# Side-chain changes in a minibinder against a response regulator

The target is a response regulator from Gammaproteobacteria, or possibly one domain of it. Its site is a largely helical surface combining hydrophobic side chains, polar groups and several lysines.

Target sequence: MLKIVYIEDSRRPERNTDFKKIIKELAFDGTFEFCDSTEVNVISSIQADGVICHSGMDGYNVIKHFAKKYRWPLLAYSGSVETTPYLRPTGTQGRMFTVDSKYFEDVLPDFLKRCEDFRSDCS

Starting minibinder, 75 residues: SAEAELERLIEQAREVILDSALDQYAEKMAARGKPLSAEEIERIFEEIKRSLGNTPEMRKVVDEVKEEFLRKYLQ

The two are predicted to dock like this:
Amino acid sequence: MLKIVYIEDSRRPERNTDFKKIIKELAFDGTFEFCDSTEVNVISSIQADGVICHSGMDGYNVIKHFAKKYRWPLLAYSGSVETTPYLRPTGTQGRMFTVDSKYFEDVLPDFLKRCEDFRSDCS
Amino acid sequence: SAEAELERLIEQAREVILDSALDQYAEKMAARGKPLSAEEIERIFEEIKRSLGNTPEMRKVVDEVKEEFLRKYLQ
Repeated sequence: MLKIVYIEDSRRPERNTDFKKIIKELAFDGTFEFCDSTEVNVISSIQADGVICHSGMDGYNVIKHFAKKYRWPLLAYSGSVETTPYLRPTGTQGRMFTVDSKYFEDVLPDFLKRCEDFRSDCS
Repeated sequence: SAEAELERLIEQAREVILDSALDQYAEKMAARGKPLSAEEIERIFEEIKRSLGNTPEMRKVVDEVKEEFLRKYLQ
């Protein structure tokens, strides 16, 4: 059963509300947890099969660091990236992806499937 | 102890700062085709300082990592 952590951008409360609604209405075999802090001690303590955040938020470098260290699949959405309707790989581990915020709902099932595949490959 | 936990937190913060600085250095160097200047490196660390918080203690840690980074990458 997947555990996905969505890290809220406190500067974007309407987006957090909208994206939480999308997440809560999605049927999948797992749970979503919501995190409202990017403090190092909070992020370093997260246990997750995948992480979602805004790449433009304060504290993104903290999230990115621990995603690399713990090898979390990471979905980093943004309003200032190229407008493409699919996940774009980033980084060197093959577990980090970017997407334009307006396609978040469209790509979320694909990201969750990738999280499941990555967990299945873990020994 | 509270002191041991603070030291561990500071070391984790130093790792985050260094990792972020290396990522940004590599990205900008690839775009420019040459090593970054001290001014360009300082801009990287100002952005890191802005993103890692607002306490004097954390800003000091960022400055310490910056000085170590400058010594390594400008020699």

All structures and binding effects described here were predicted by computation, not measured in a laboratory.

Initially, the binder's first helix laid L9 against target V40 and N41, Q12 against target F66, and V16 against target V62, H65 and F66. Binder E15, D19 and D23 paired with target lysines. Each variant was built on and compared with the reference, meaning the best design up to that point.

## S20D + S51Q

This pair is expected to help binding, and it became the reference. In helix 1, binder S20 had rested against target N61; aspartate kept that contact and added a hydrogen bond. In helix 2, glutamine preserved the hydrogen bond from binder position 51 to the same asparagine. The extra bond may explain the gain, though the substitutions were not separated.

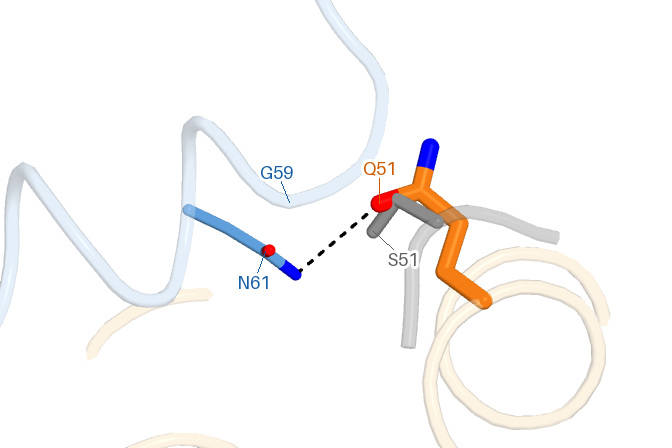
S51Q near target G59 and N61, with the old side chain gray, the new one orange and target residues blue. In every panel, a dashed line is a polar contact in that particular model; the discussion ignores those that don't recur across predictions.

## D20A

D20A is expected to hurt binding and was not kept. Alanine still touched target N61 but could not accept its hydrogen bond, suggesting that the bond was useful in this background.

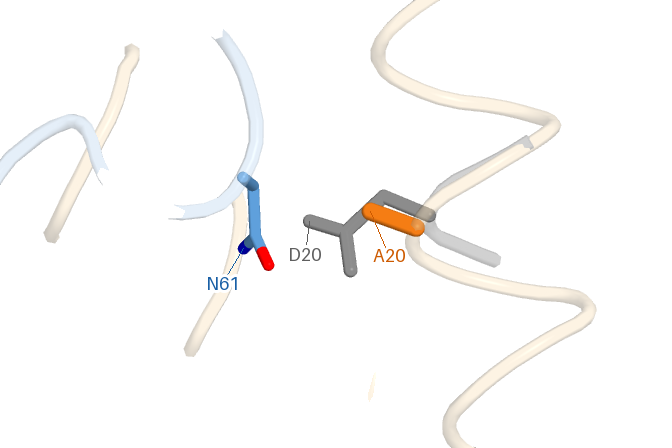
D20A beside target N61.

## V16Y + D20L + D23E

Together, these helix 1 substitutions are expected to hurt badly. No reliable bound arrangement emerged, so the new contacts were unknown. Tyrosine may have been too bulky for valine's place against target V62, H65 and F66. Leucine removed a hydrogen-bond partner for target N61, while glutamate lengthened the acid facing target K64 and K68.

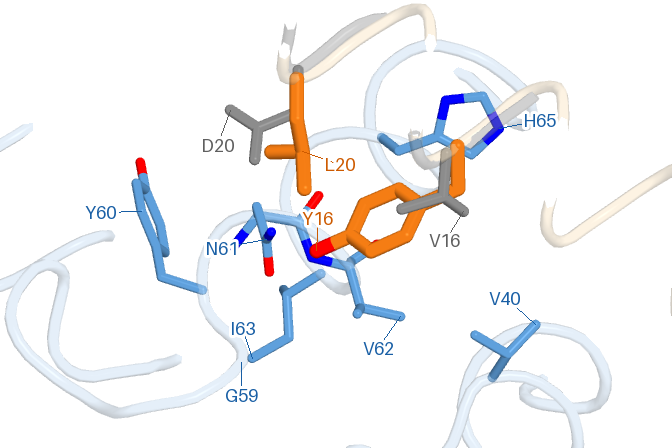
V16Y and D20L laid onto the reference's pose, near target residues including N61, V62 and H65.

## E57L

E57L, in helix 3, is expected to help and was carried forward. Neither side chain made a lasting contact with the target, although binder Q51 gained packing against target N61. The benefit may have been indirect; the contacts did not establish its cause.

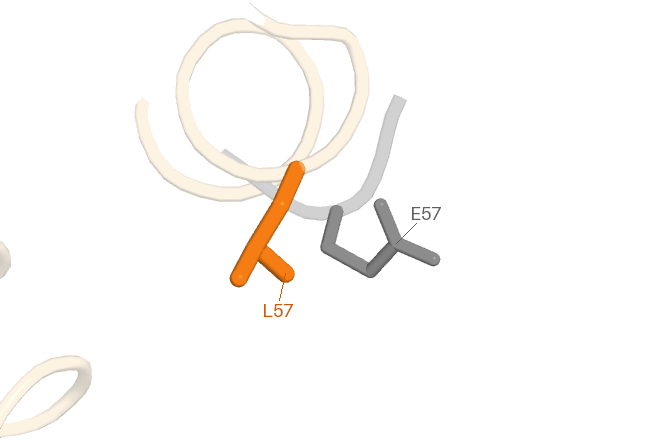
E57L, with no target residue close enough to be drawn.

## D20A + M29K

Combining D20A with M29K is expected to hurt. The hydrogen bond from binder position 20 to target N61 disappeared, as did the packing of binder D19 on target H65 and binder Q51 on target N61. Position 29, in helix 1, had no stable target contact either way, so D20A could have accounted for the decline.

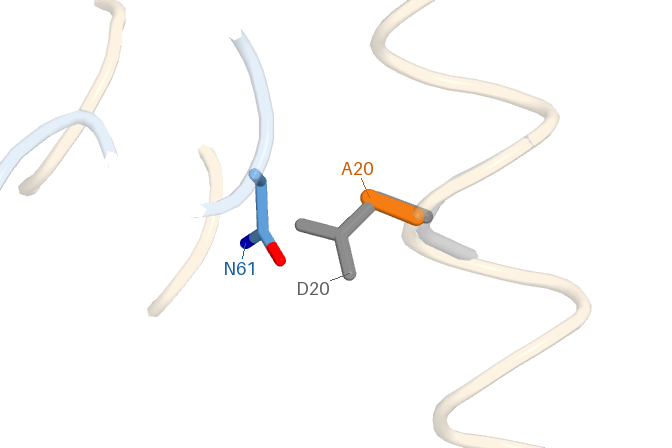
D20A next to target N61.

## D19A

On its own, D19A is expected to hurt severely. From helix 1, the aspartate had packed against and hydrogen-bonded to target H65 while forming a salt bridge with target K68. With alanine, the binder could not be placed confidently, suggesting that this carboxylate was an anchor.

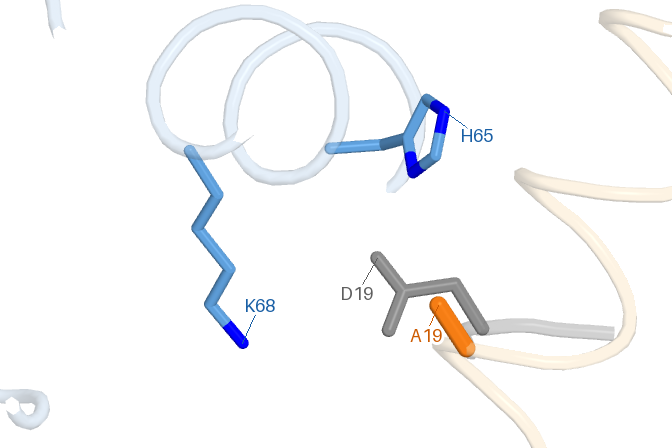
D19A with target H65 and K68.

## Q12V + D20N + D23I

This helix 1 combination is expected to hurt greatly, and its binding geometry was uncertain. In the reference, binder Q12 hydrogen-bonded to target S44 and lay against target F66; valine lacked both its amide and its reach. Isoleucine could not replace the salt bridges to target K64 and K68, although asparagine might still have bonded to target N61. No single cause was isolated.

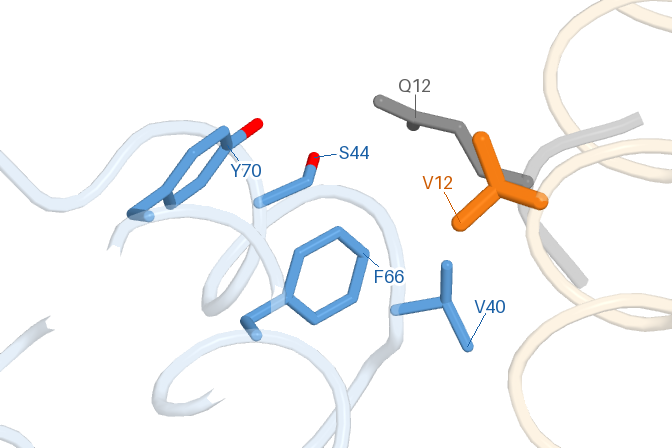
Q12V among target V40, S44, F66 and Y70.

## D20A in the E57L background

Retested alone with binder L57 present, D20A is again expected to hurt. Alanine kept the packing against target N61 but lost the hydrogen bond, and binder Q51 stopped packing there too. The reference kept its aspartate.

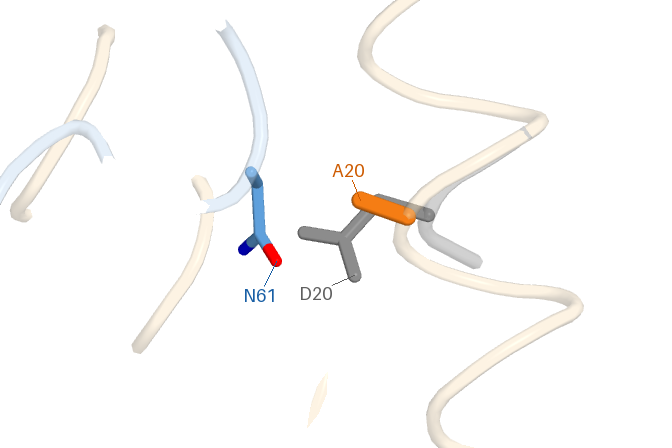
D20A and neighbouring target N61.

## A13M

A13M is expected to make little difference and was not adopted. Alanine in helix 1 had only grazed target V40, whereas the longer methionine packed against it. Added hydrophobic contact was evidently not enough by itself.

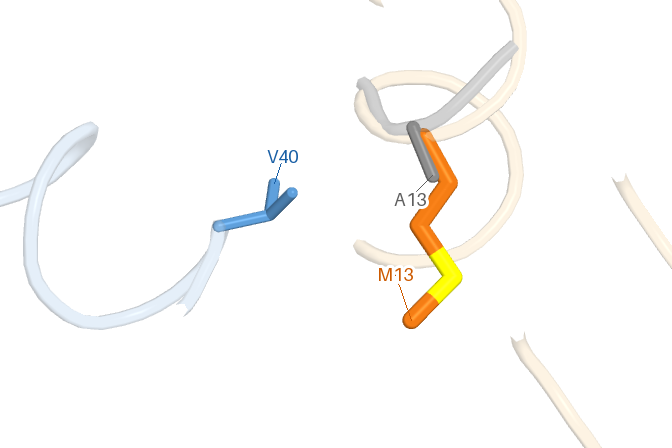
A13M beside target V40.

## I48K

Introducing I48K in helix 2 is expected to hurt badly. Isoleucine had only brushed target N61, yet the variant had no dependable bound position. So marginal a contact explained little; the charge may instead have disturbed hydrophobic packing within the binder.

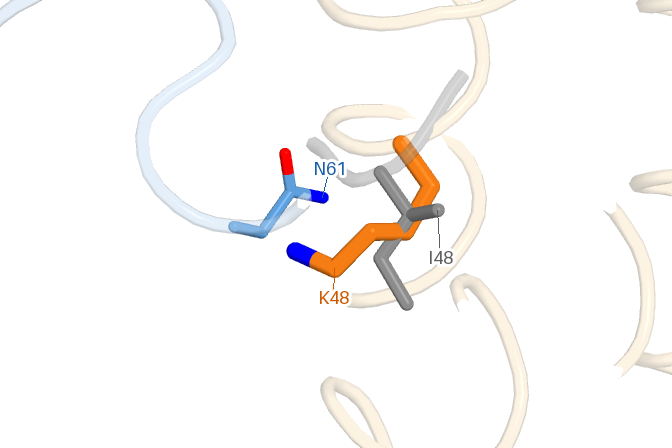
I48K near target N61.

## A13M + I17V + D20A

These helix 1 substitutions are expected to help, and all three entered the reference. Binder M13 packed against target V40, while position 17 had no steady target contact before or after. Binder A20 touched target N61 without a hydrogen bond, and binder Q51 lost its packing there.

Separately, A13M had been neutral and D20A unfavourable. The smaller valine may have let the helix settle differently, but I17V was never tested alone, so the gain belonged to the combination.

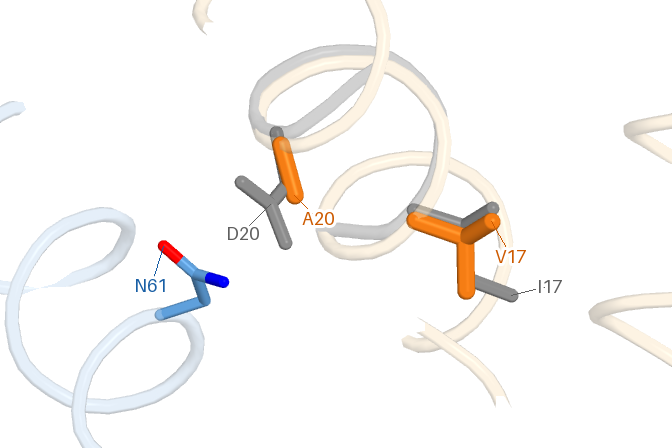
D20A and I17V with target N61.

## E15L + A20T + Q51Y

This set is expected to hurt severely, and it yielded no trustworthy complex. Leucine removed the helix 1 charge that had paired with target K69. Tyrosine replaced a glutamine that had packed on target D58 and hydrogen-bonded to target N61, while threonine added a branched side chain beside that asparagine. Any of these could have contributed.

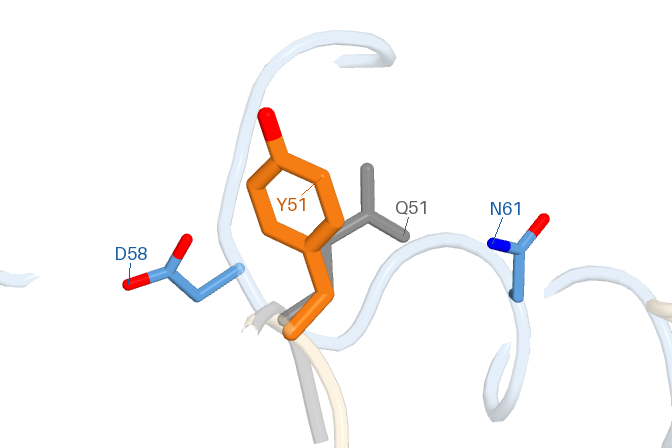
Q51Y near target D58 and N61.

## E15H + V16L

Pairing E15H with V16L is expected to hurt greatly. The binder's placement became unclear. Histidine, usually uncharged, was probably a poor replacement in the salt bridge to target K69, and leucine may have crowded the patch of target V62, H65 and F66 where valine had fitted.

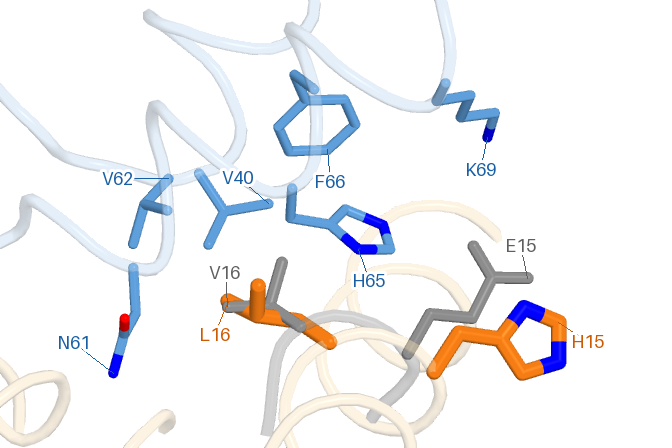
V16L and E15H near target residues including V62, H65, F66 and K69.

## Q51K

Q51K is expected to hurt, so glutamine stayed. Lysine retained the packing against target D58 but lost the hydrogen bond to target N61. It formed no salt bridge with the nearby acid, suggesting that a well-placed amide mattered more here than opposite charge.

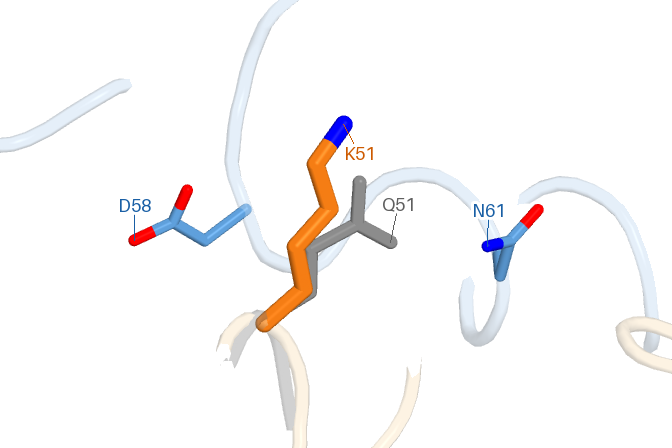
Q51K with target D58 and N61.

## E15D + A20L + L52F

Taken together, these are expected to hurt badly, and the new contacts could not be assigned. Aspartate shortened the acid reaching toward target K69, and leucine added bulk beside target N61. Phenylalanine enlarged a binder loop residue that had rested on target V62. Lost reach and crowding were both plausible causes.

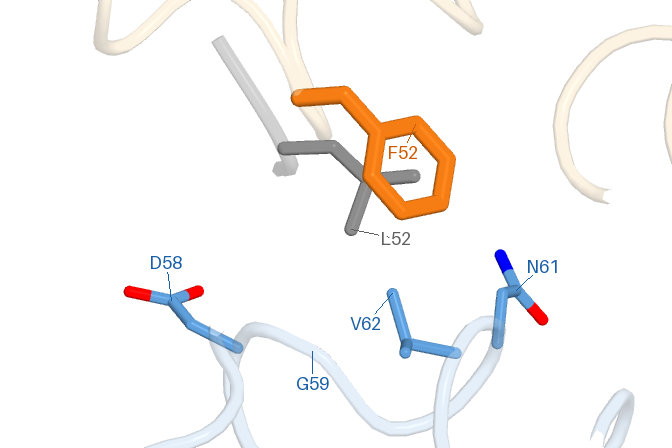
L52F near target D58, G59, N61 and V62.

## L52F + N54H

The two loop substitutions are expected to hurt. Binder F52 contacted target N61 as well as the target V62 that leucine had covered, while binder H54 lost asparagine's glancing contact with target E39. These small changes did not clearly explain the decline.

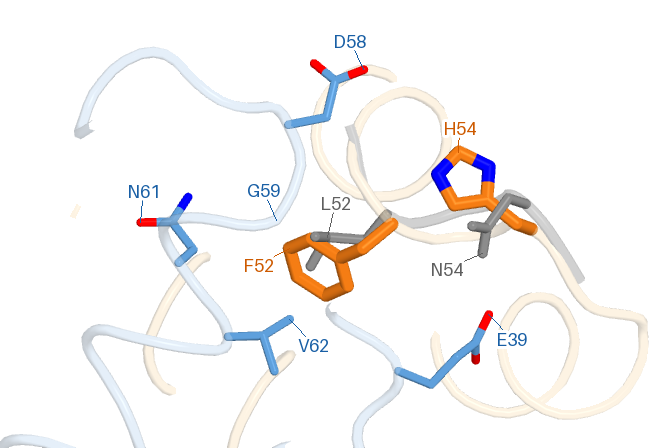
L52F and N54H with target E39, D58, G59, N61 and V62.

## A20R + D23K + L52F

This variant is expected to hurt severely, and the reference stood. No credible bound arrangement was found. Binder D23 had bridged target K64 and K68, so reversing its charge probably introduced repulsion. Arginine added further positive charge and bulk near target N61, and phenylalanine enlarged the loop residue facing target V62.

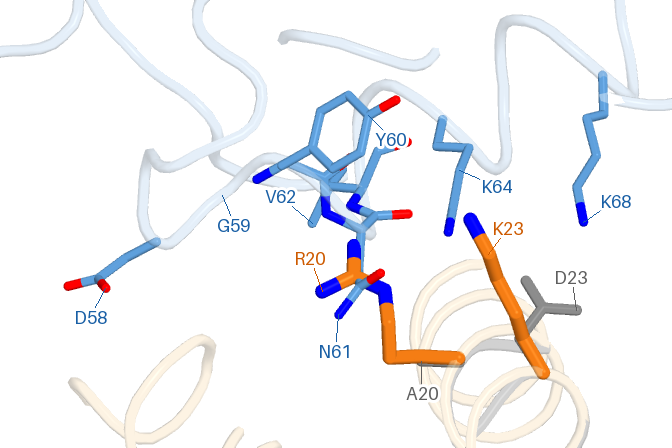
D23K and A20R laid onto the reference's pose, near target residues including N61, K64 and K68.

## A13M + I17V + S20A + S51Q + E57L

The best design overall carried these five substitutions and was predicted to bind far better than the start, with a confidently modelled interface.

Final sequence: SAEAELERLIEQMREVVLDAALDQYAEKMAARGKPLSAEEIERIFEEIKRQLGNTPLMRKVVDEVKEEFLRKYLQ

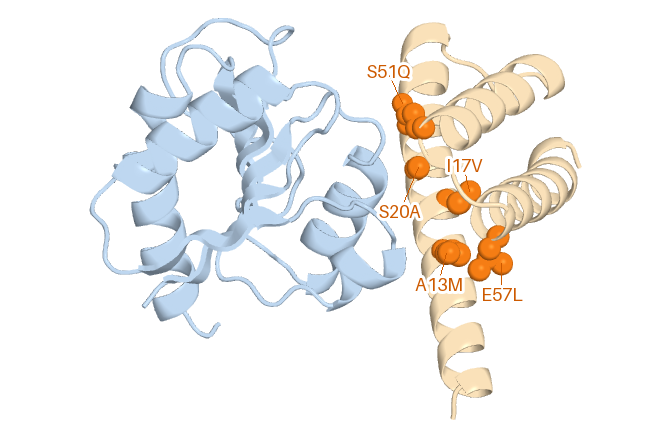
The whole final complex, with the target pale blue, the binder pale orange and side chains that differ from the start as orange spheres.

## What this target wants from a binder

The predictions favoured an acidic first helix: binder E15 facing target K69, D19 facing target H65 and K68, and D23 facing target K64 and K68. Only D19 was tested alone. Alongside these, compact binder V16 fitted target V62, H65 and F66, hydrophobic L9 and M13 covered target V40, and the Q12 amide reached target S44.

Around target N61, the models favoured a hydrogen-bonding glutamine at binder position 51 and a small residue at position 20: aspartate, or alanine when accompanied by M13 and V17. Binder L52 covered target V62, and binder R50 paired with target D58 despite lying near the like-charged target R11. Outside the direct interface, leucine was preferred to glutamate at binder position 57.

The predictions argued against removing binder D19 or placing lysine at binder positions 48 or 51. Less certainly, because the evidence came from combinations, they disfavoured altering the binder's other interface acids or Q12, and adding bulk at its positions 16, 20 and 52.